# Notebook: a nanobody against the ribonuclease P protein component

## The starting design

The target is the bacterial ribonuclease P protein component, or one domain of it. This protein assists the RNA subunit that trims precursor tRNAs. The binder is a nanobody. The structures, and the effect of every sequence change, are inferred from a structure prediction model; nothing here is measured.

Target sequence: MLPKVHRLTNSEDFRRTVRSGQRSVTPTLVLHSAFDGGDDPARFGVTVSKSVGGSVVRHRVARQIRHGILDRLTDVPSGSRWVIRALPAAGAQASGDRASPGTDVQDGIELALRGTGR

Starting binder sequence: QVQLVESGGGLVQAGGSLRLSCTASGRGFRILLMAWFRQAPGKEREFLATVFWDTGATYYMDSVKGRFTISRDKGKNTVYLQMDSLKPEDTAVYYCTADDEYDVETDYWGQGTQVTVSS

The predicted pose of the binder on its target:
């Protein structure tokens, strides 16, 4: 779903982003971000644990996160690394009364970018 | 390596209360959050509530908001679920879960505790 150039696939970069990145928390997601700078495309890793639900639910949540990333992609700085982690609430099917992972990823990106503006 | 042990389930009459506990034990584990789920017979597992470990911030599903309270004791590595105004439809096996702060691919589950609410 995400273009290949925007995928964070290097294991060490993934771990560094989680361990040393900024942490932004929403009801359904945690976002880890690191801002290295430079002209390389922003890269995103998406993880959805079994606590979110069965295989169908986890794939749906992952798709919602990827679509939310794509909707904000032009605002995301080049040279940045992101790991986006779905929380247990992301799998819940509320009758339209809760934030979705797609909306939360946009909000989480906004929160992280405000942190860098300091 | 990490074990979650739930306790506090049992039989209670409608309108009653129960308090569930879940203690996390093991090494090399740093709690990001703990959560409660339940599964009634013939139904899918249902998320109920989360507590974030460092801040104590909470999040609830509407089905239990106002009746259930999640809390934690960091010193005891224990999460609680206070369940008030119980209804027969709350009958289920209740599971606690824990997400590790750094191992984003692994979540831990307890074996569950039965709650039965009779009318």
């Amino acid at each position: 779903m995400l273009p290949k150039v925007h995928r964070l696939t290097n294991s060490e970069d993934f771990r560094r982003t989680v361990r040393s990145g900024q942490r932004s928390v929403t009801p359904t997601l945690v976002l880890h971000s690191a801002f290295d700078g430079g002209d390389d495309p922003a890269r995103f890793g998406v993880t959805v644990s079994k606590s979110v639900g069965g295989s169908v639910v986890r794939h749906r949540v992952a798709r919602q996160i990827r679509h939310g990333i794509l909707d904000r992609l032009t605002d995301v700085p080049s040279g940045s690394r992101w790991v986006i982690r779905a929380l247990p609430a992301a799998g819940a099917q509320a009758s339209g009364d809760r934030a979705s992972p797609g909306t939360d990823v946009q909000d989480g990106i906004e929160l992280a970018l405000r942190g860098t503006g300091r | 390596q990490v074990q979650l042990v739930e306790s506090g389930g049992g039989l209670v009459q409608a309108g009653g209360s129960l308090r569930l506990s879940c203690t996390a034990s093991g090494r090399g584990f740093r709690i990001l959050l703990m959560a409660w789920f339940r599964q009634a017979p013939g139904k899918e597992r249902e998320f109920l509530a989360t507590v974030f470990w460092d801040t104590g911030a909470t999040y609830y599903m509407d089905s239990v908001k106002g009746r259930f309270t999640i809390s934690r004791d960091k010193g005891k590595n224990t999460v609680y679920l206070q369940m008030d105004s119980l209804k027969p439809e709350d009958t289920a096996v209740y599971y606690c879960t824990a997400d590790d702060e750094y191992d984003v691919e692994t979540d831990y589950w307890g074996q569950g505790t039965q709650v039965t609410v009779s009318s």

Numbering runs sequentially along each chain and follows no antibody scheme.

The site mixes greasy patches (target Val25, Leu87, Pro88, Ala89) with several arginines (Arg19, Arg23, Arg85, Arg98). In the starting model, binder Leu33, Ala35, Phe37 and Phe47 cover Pro88, and Phe52 reaches Val25 and Leu87. Tyr59 sits over Pro27, Ala89 and Arg98. In CDR3, Glu101 pairs with Arg23, Tyr102 lies on Arg19, Val104 fills a pocket lined by Phe14, Val18 and Thr47, and Asp107 hydrogen-bonds to the backbone of Lys50 and Ser51.

## Step 1: Leu32 to Lys, Tyr59 to Glu, Tyr102 to Ala, Asp107 to His

Once Leu32 becomes Lys, Tyr59 Glu, Tyr102 Ala and Asp107 His, the predicted interaction with the target is badly undermined. The baseline stays. Leu32, in CDR1, only grazes Arg23, Val30, Arg85 and Leu87, while the other three residues have firmer contacts. The model gives no reliable placement for the variant, so its new contacts can't be read. Lys32 probably brings unwelcome positive charge towards arginines, but four swaps together leave the blame unassigned.

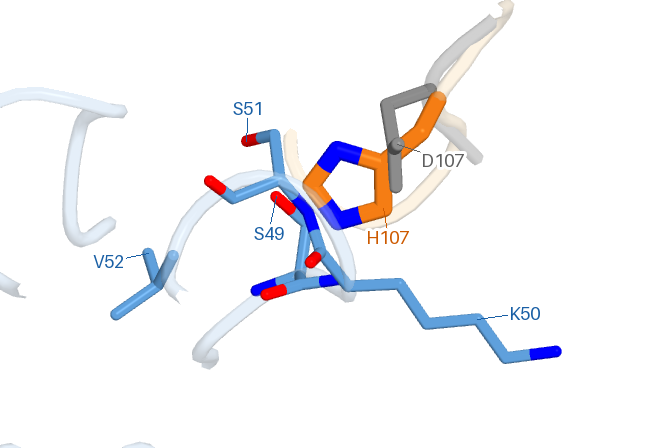
Asp107 to His laid onto the earlier design's pose, with the old side chain gray, the new one orange, and target Ser49, Lys50, Ser51 and Val52 blue. Dashes in these pictures mark polar contacts in a single prediction; only those that persist from model to model count as bonds in the text.

## Step 2: Tyr59 to Gly

With Tyr59 to Gly, the overall complex is predicted to be more loosely bound, and the baseline stays. Tyr59, in CDR2, packs against target Pro27, Ala89 and Arg98 and hydrogen-bonds to Arg98. Glycine has no side chain to do any of this, which probably accounts for the loss, though the variant's own pose is too uncertain to inspect.

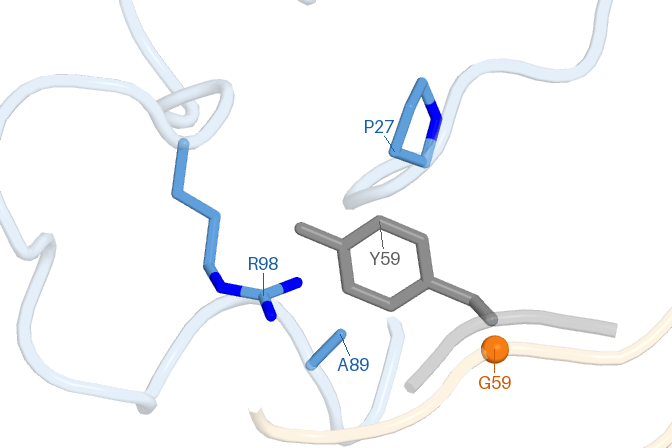
Tyr59 to Gly, beside target Pro27, Ala89 and Arg98.

## Step 3: Tyr102 to Pro

Applied to the baseline, Tyr102 to Pro strongly disfavors binding, by the model's estimate. The baseline stays. The Tyr102 ring rests on target Arg19 from CDR3. Proline is smaller, not aromatic and more rigid, so it likely gives up that contact and may disturb the loop; no dependable pose shows which matters more.

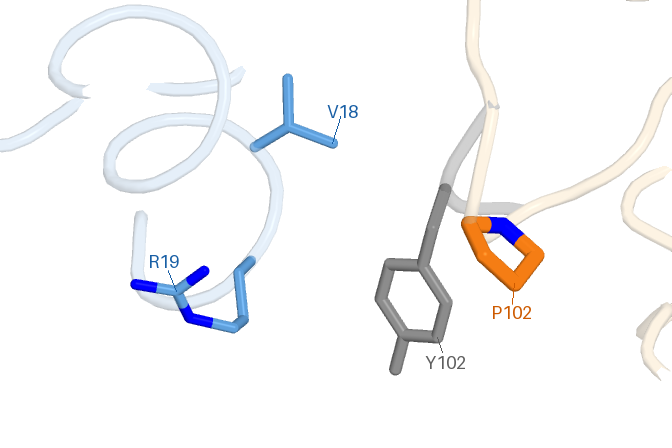
Tyr102 to Pro, beside target Val18 and Arg19.

## Step 4: Ala35 to Met

In the event of Ala35 to Met, affinity for the target will probably decrease, and by a large margin. The baseline stays. Ala35 is a small CDR1 residue touching target Pro88. Methionine is much bulkier, and the likely trouble is a lack of room, although the model settles on no clear arrangement that would confirm it.

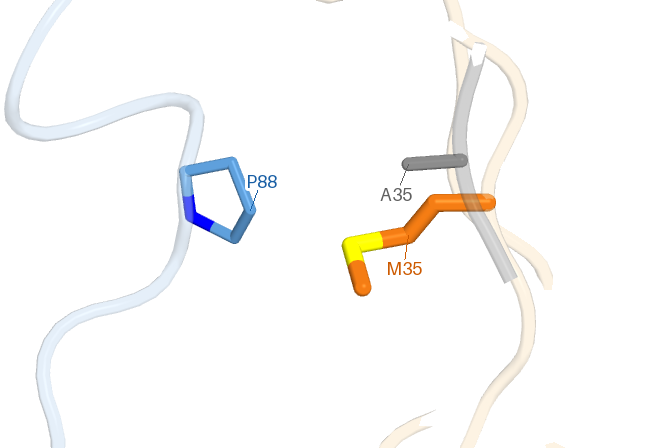
Ala35 to Met, beside target Pro88.

## Step 5: Leu32 to Glu, Ala35 to Val, Tyr59 to Gln, Asp107 to Trp

Once Leu32 becomes Glu, Ala35 Val, Tyr59 Gln and Asp107 Trp, the interaction is predicted to be severely undermined. The baseline stays. Trp107 cannot keep the negative charge of Asp107, whose side chain bonds to the backbone of target Lys50 and Ser51. That is a plausible part of the loss, but the swaps aren't separated here, and the pose is again unreliable.

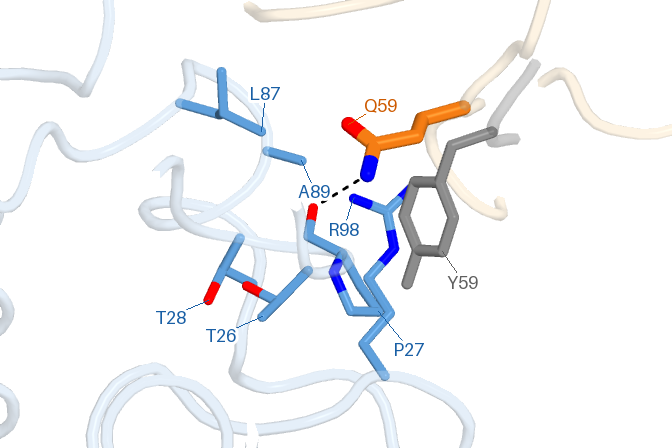
Tyr59 to Gln, beside target Thr26, Pro27, Thr28, Leu87, Ala89 and Arg98.

## Step 6: Glu101 to Arg

With Glu101 to Arg, the overall complex seems more tightly bound in the model, a plain gain, and Arg101 joins the baseline. The contacts don't explain it. Glu101 has a salt bridge with target Arg23; Arg101 instead puts like charge near that residue. The binder's backbone hydrogen bond to Arg85 survives, while Tyr59 loses its hydrogen bond to Arg98.

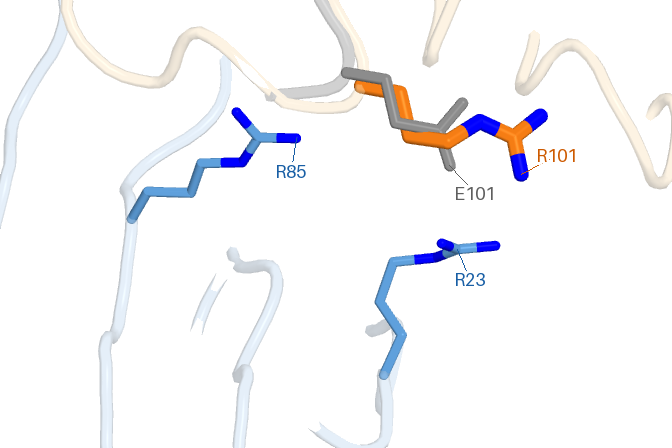
Glu101 to Arg, beside target Arg23 and Arg85.

## Step 7: Tyr59 to Ile

Applied to the baseline, Tyr59 to Ile is predicted to be roughly binding-neutral. The baseline keeps Tyr59. Ile59 still packs on target Pro27 and Ala89 but leaves Arg98, and Val104 drops its contact with Thr47. The likely reason for so little change is that a greasy side chain of fair size still covers the Pro27 and Ala89 patch.

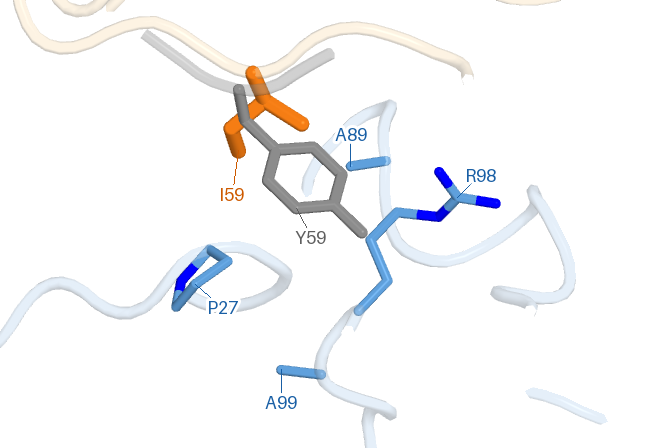
Tyr59 to Ile, beside target Pro27, Ala89, Arg98 and Ala99.

## Step 8: Asp99 to Leu

In the event of Asp99 to Leu, affinity for the target will probably increase, and by a large margin. Leu99 joins the baseline. Asp99, in CDR3, makes only faint contact with target Ser51, Leu87 and Pro88. Leu99 packs on Arg85, Leu87 and Pro88, presumably because a greasy side chain suits this surface better than a charged one. Asp107 also gains hydrogen bonds to Ser49 and Ser51.

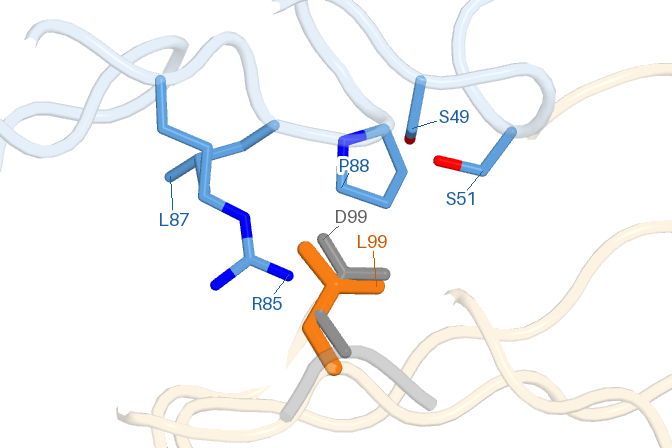
Asp99 to Leu, beside target Ser49, Ser51, Arg85, Leu87 and Pro88.

## Step 9: Phe52 to Tyr, Tyr59 to Phe, Arg101 to Met, Tyr102 to Asp

Once Phe52 becomes Tyr, Tyr59 Phe, Arg101 Met and Tyr102 Asp, the predicted interaction is undermined, and the baseline stays. Tyr52 keeps Val25 and Leu87 and adds a hydrogen bond to the backbone of Thr26. Phe59 keeps Pro27 and Ala89 but loses the bond to Arg98. Met101 and Asp102 hold their neighbors only weakly, and Ala35 leaves Pro88. The thinner CDR3 contacts may outweigh the gain at 52, though the group can't be untangled.

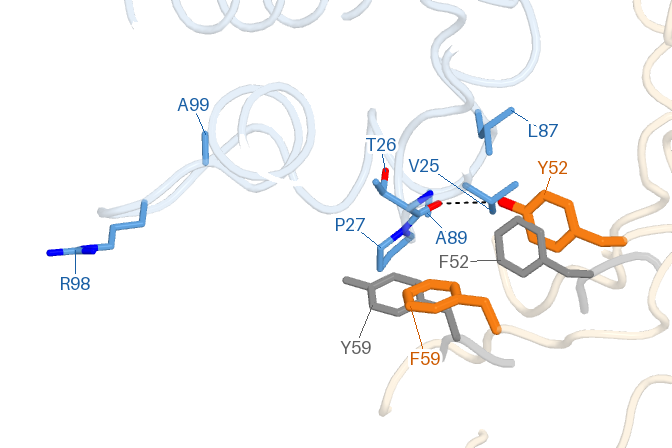
Phe52 to Tyr and Tyr59 to Phe, beside target Val25, Thr26, Pro27, Leu87, Ala89, Arg98 and Ala99.

## Step 10: Leu32 to Glu, Ala57 to Ser, Tyr59 to Ile, Asp100 to Glu

With Leu32 to Glu, Ala57 to Ser, Tyr59 to Ile and Asp100 to Glu, the overall complex seems more tightly bound by prediction, a plain gain. All four join the baseline. Glu32 forms a salt bridge with target Arg23 and packs on Val30, where Leu32 touches little; this opposite-charge pairing is a likely contributor, not a proven one. Ile59 keeps Pro27 and Ala89 without the Arg98 bond. Residue 57 has no steady contact before or after, and residue 100 keeps its backbone bond to Arg85.

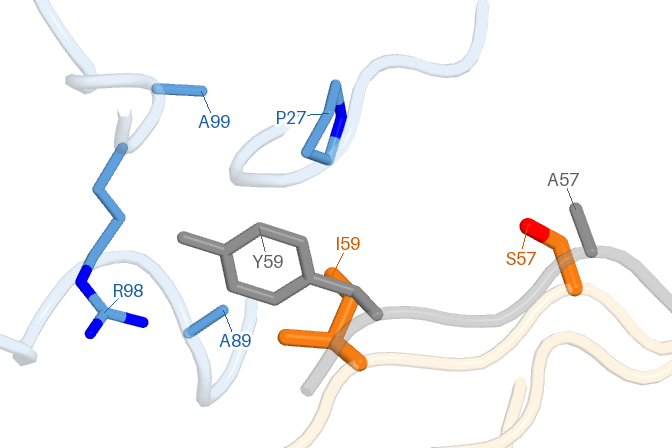
Tyr59 to Ile and Ala57 to Ser, beside target Pro27, Ala89, Arg98 and Ala99.

## Step 11: Leu33 to Pro

Applied to the baseline, Leu33 to Pro is expected to disfavor binding. The baseline stays. Leu33 packs on target Leu87 and Pro88, whereas Pro33 keeps only Leu87. Ala35 picks up Pro88, but Glu105 leaves Phe14. The smaller, stiffer proline probably covers the greasy patch less well.

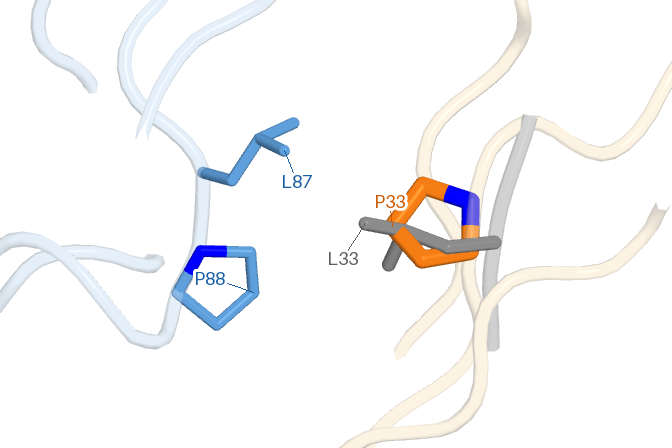
Leu33 to Pro, beside target Leu87 and Pro88.

## Step 12: Arg101 to Lys

In the event of Arg101 to Lys, affinity for the target will probably stay put. The baseline keeps Arg101. Lys101 lies against target Arg23 with like charge nearby, just as Arg101 does. Tyr102 shifts from Val18 and Arg19 to Arg23, and Glu105 leaves Phe14. The close likeness in length and charge probably explains the small net effect.

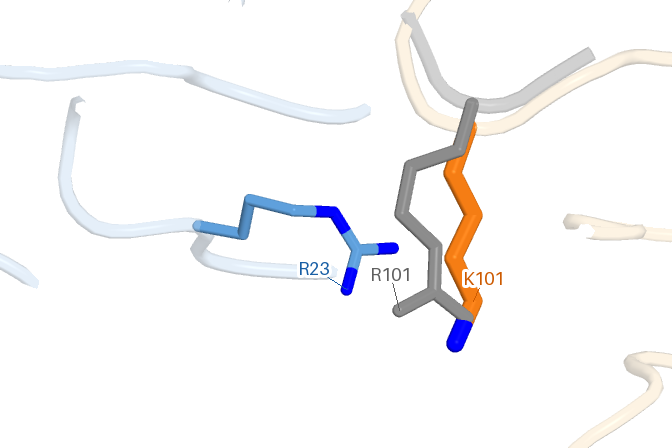
Arg101 to Lys, beside target Arg23.

## Step 13: Glu32 to Val, Ile59 to Trp, Arg101 to Ser, Val104 to Ile

Once Glu32 becomes Val, Ile59 Trp, Arg101 Ser and Val104 Ile, the interaction is predicted to be severely undermined. The baseline stays. Val32 cannot form the salt bridge that Glu32 has with target Arg23, a likely cost. Val104 is also well placed in the baseline, against Phe14, Val18 and Arg85. With no trustworthy pose, the shares of the four swaps remain unknown.

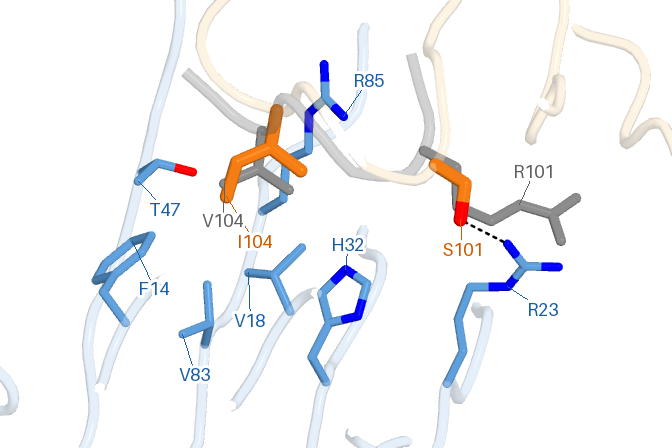
Val104 to Ile and Arg101 to Ser, beside target Phe14, Val18, Arg23, His32, Thr47, Val83 and Arg85.

## Step 14: Arg101 to Pro

With Arg101 to Pro, the overall complex seems more loosely bound in the model, and the baseline stays. Pro101 merely skims target Arg23 and His32. Around it, Glu32 leaves Val30, Leu99 leaves Leu87 and Tyr102 leaves Val18, while Asp62 gains a hydrogen bond to Ser95. Proline is shorter and more rigid than arginine, which probably costs the loop some of its fit.

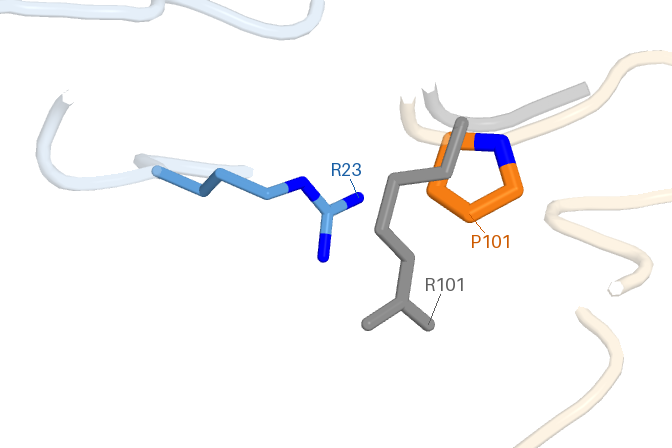
Arg101 to Pro, beside target Arg23.

## Step 15: Glu32 to Tyr

Applied to the baseline, Glu32 to Tyr strongly disfavors binding, according to the prediction. The baseline stays. Tyr32 still packs on target Val30 but has no charge to pair with Arg23, the likeliest reason for the drop. Leu33 and Leu99 also lose Leu87, and Phe52 loses Pro27. New contacts from Ala35 to Pro88 and Asp107 to the Lys50 backbone don't make up for this.

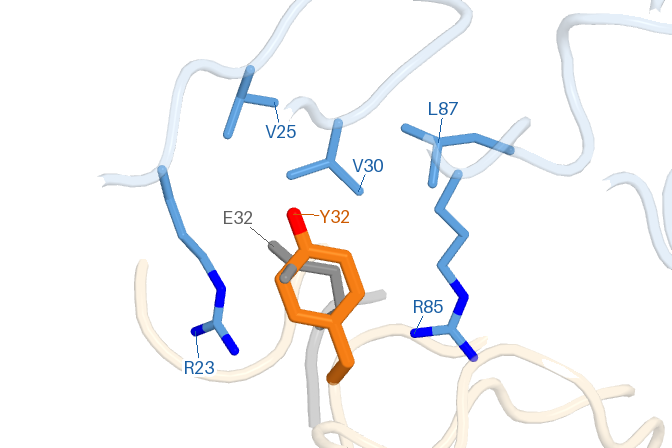
Glu32 to Tyr, beside target Arg23, Val25, Val30, Arg85 and Leu87.

## Step 16: Leu99 to Asp, Glu100 to Thr, Tyr102 to Arg, Asp103 to Ser

In the event of Leu99 to Asp, Glu100 to Thr, Tyr102 to Arg and Asp103 to Ser, affinity will probably decrease, and by a large margin. The baseline stays. Asp99 gains a salt bridge with target Arg85 but gives up Leu87, and Arg102 only brushes Val18 and Arg19. Residues 100 and 103 keep their backbone bonds to Arg85; Val104 and Thr106 lose theirs. Lost greasy and aromatic contact probably outweighs the new charge pair, though the swaps come together.

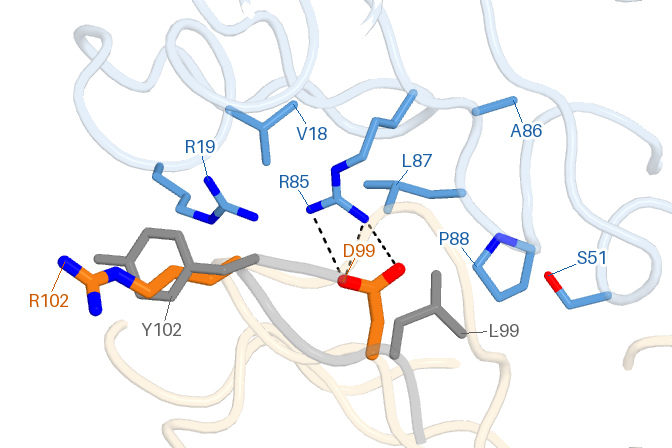
Leu99 to Asp and Tyr102 to Arg, beside target Val18, Arg19, Ser51, Arg85, Ala86, Leu87 and Pro88.

## Step 17: Glu32 to Trp

Once Glu32 becomes Trp, the predicted interaction with the target is severely undermined, and the baseline stays. Tryptophan is large and uncharged, so it likely forfeits the salt bridge with Arg23. The model offers no firm pose to show what replaces it.

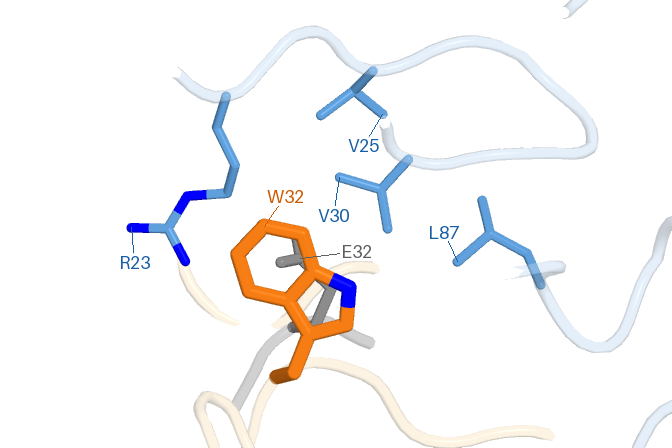
Glu32 to Trp, beside target Arg23, Val25, Val30 and Leu87.

## The overall best

The best design is the baseline set in step 10. It carries Glu32, Ser57, Ile59, Leu99, Glu100 and Arg101, and its predicted binding is far better than the starting design's.

Final binder sequence: QVQLVESGGGLVQAGGSLRLSCTASGRGFRIELMAWFRQAPGKEREFLATVFWDTGSTIYMDSVKGRFTISRDKGKNTVYLQMDSLKPEDTAVYYCTALERYDVETDYWGQGTQVTVSS

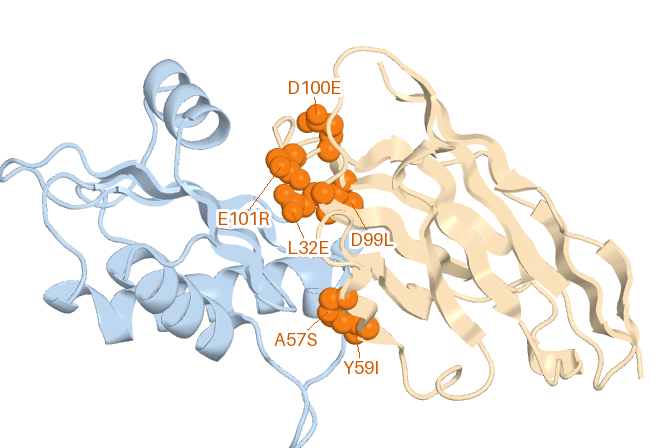
The whole final complex, target pale blue and binder pale orange, with side chains that differ from the start as orange spheres.

## What this target wants from a binder

The predictions favor a greasy center with well-placed charge around it. At 99, leucine facing Arg85 and Leu87 is the clearest single gain. Leu33 does better than proline over Leu87 and Pro88, and Ala35 is best left small, since methionine alone does badly there.

At 32, the final design favors glutamate, facing Arg23: tyrosine and tryptophan each fare much worse alone. At 59, a side chain that covers Pro27 and Ala89 seems to be what counts; tyrosine and isoleucine are near equals, and glycine is poor. Position 101 favors a long, positively charged side chain, arginine or lysine, over the original glutamate or proline, even though Arg23 lies close by. That preference remains unexplained, and it warns against judging by charge alone.

Tyr102, resting on Val18 and Arg19, is best kept: proline fails alone, and alanine, aspartate and arginine appear only in groups that fail. Asp107, bonded to Ser49 and Ser51 and paired with Arg85, also looks worth keeping, though its replacements were never tried alone. The main things to avoid are proline in the contact loops, extra bulk at 35, and loss of the negative charge at 32.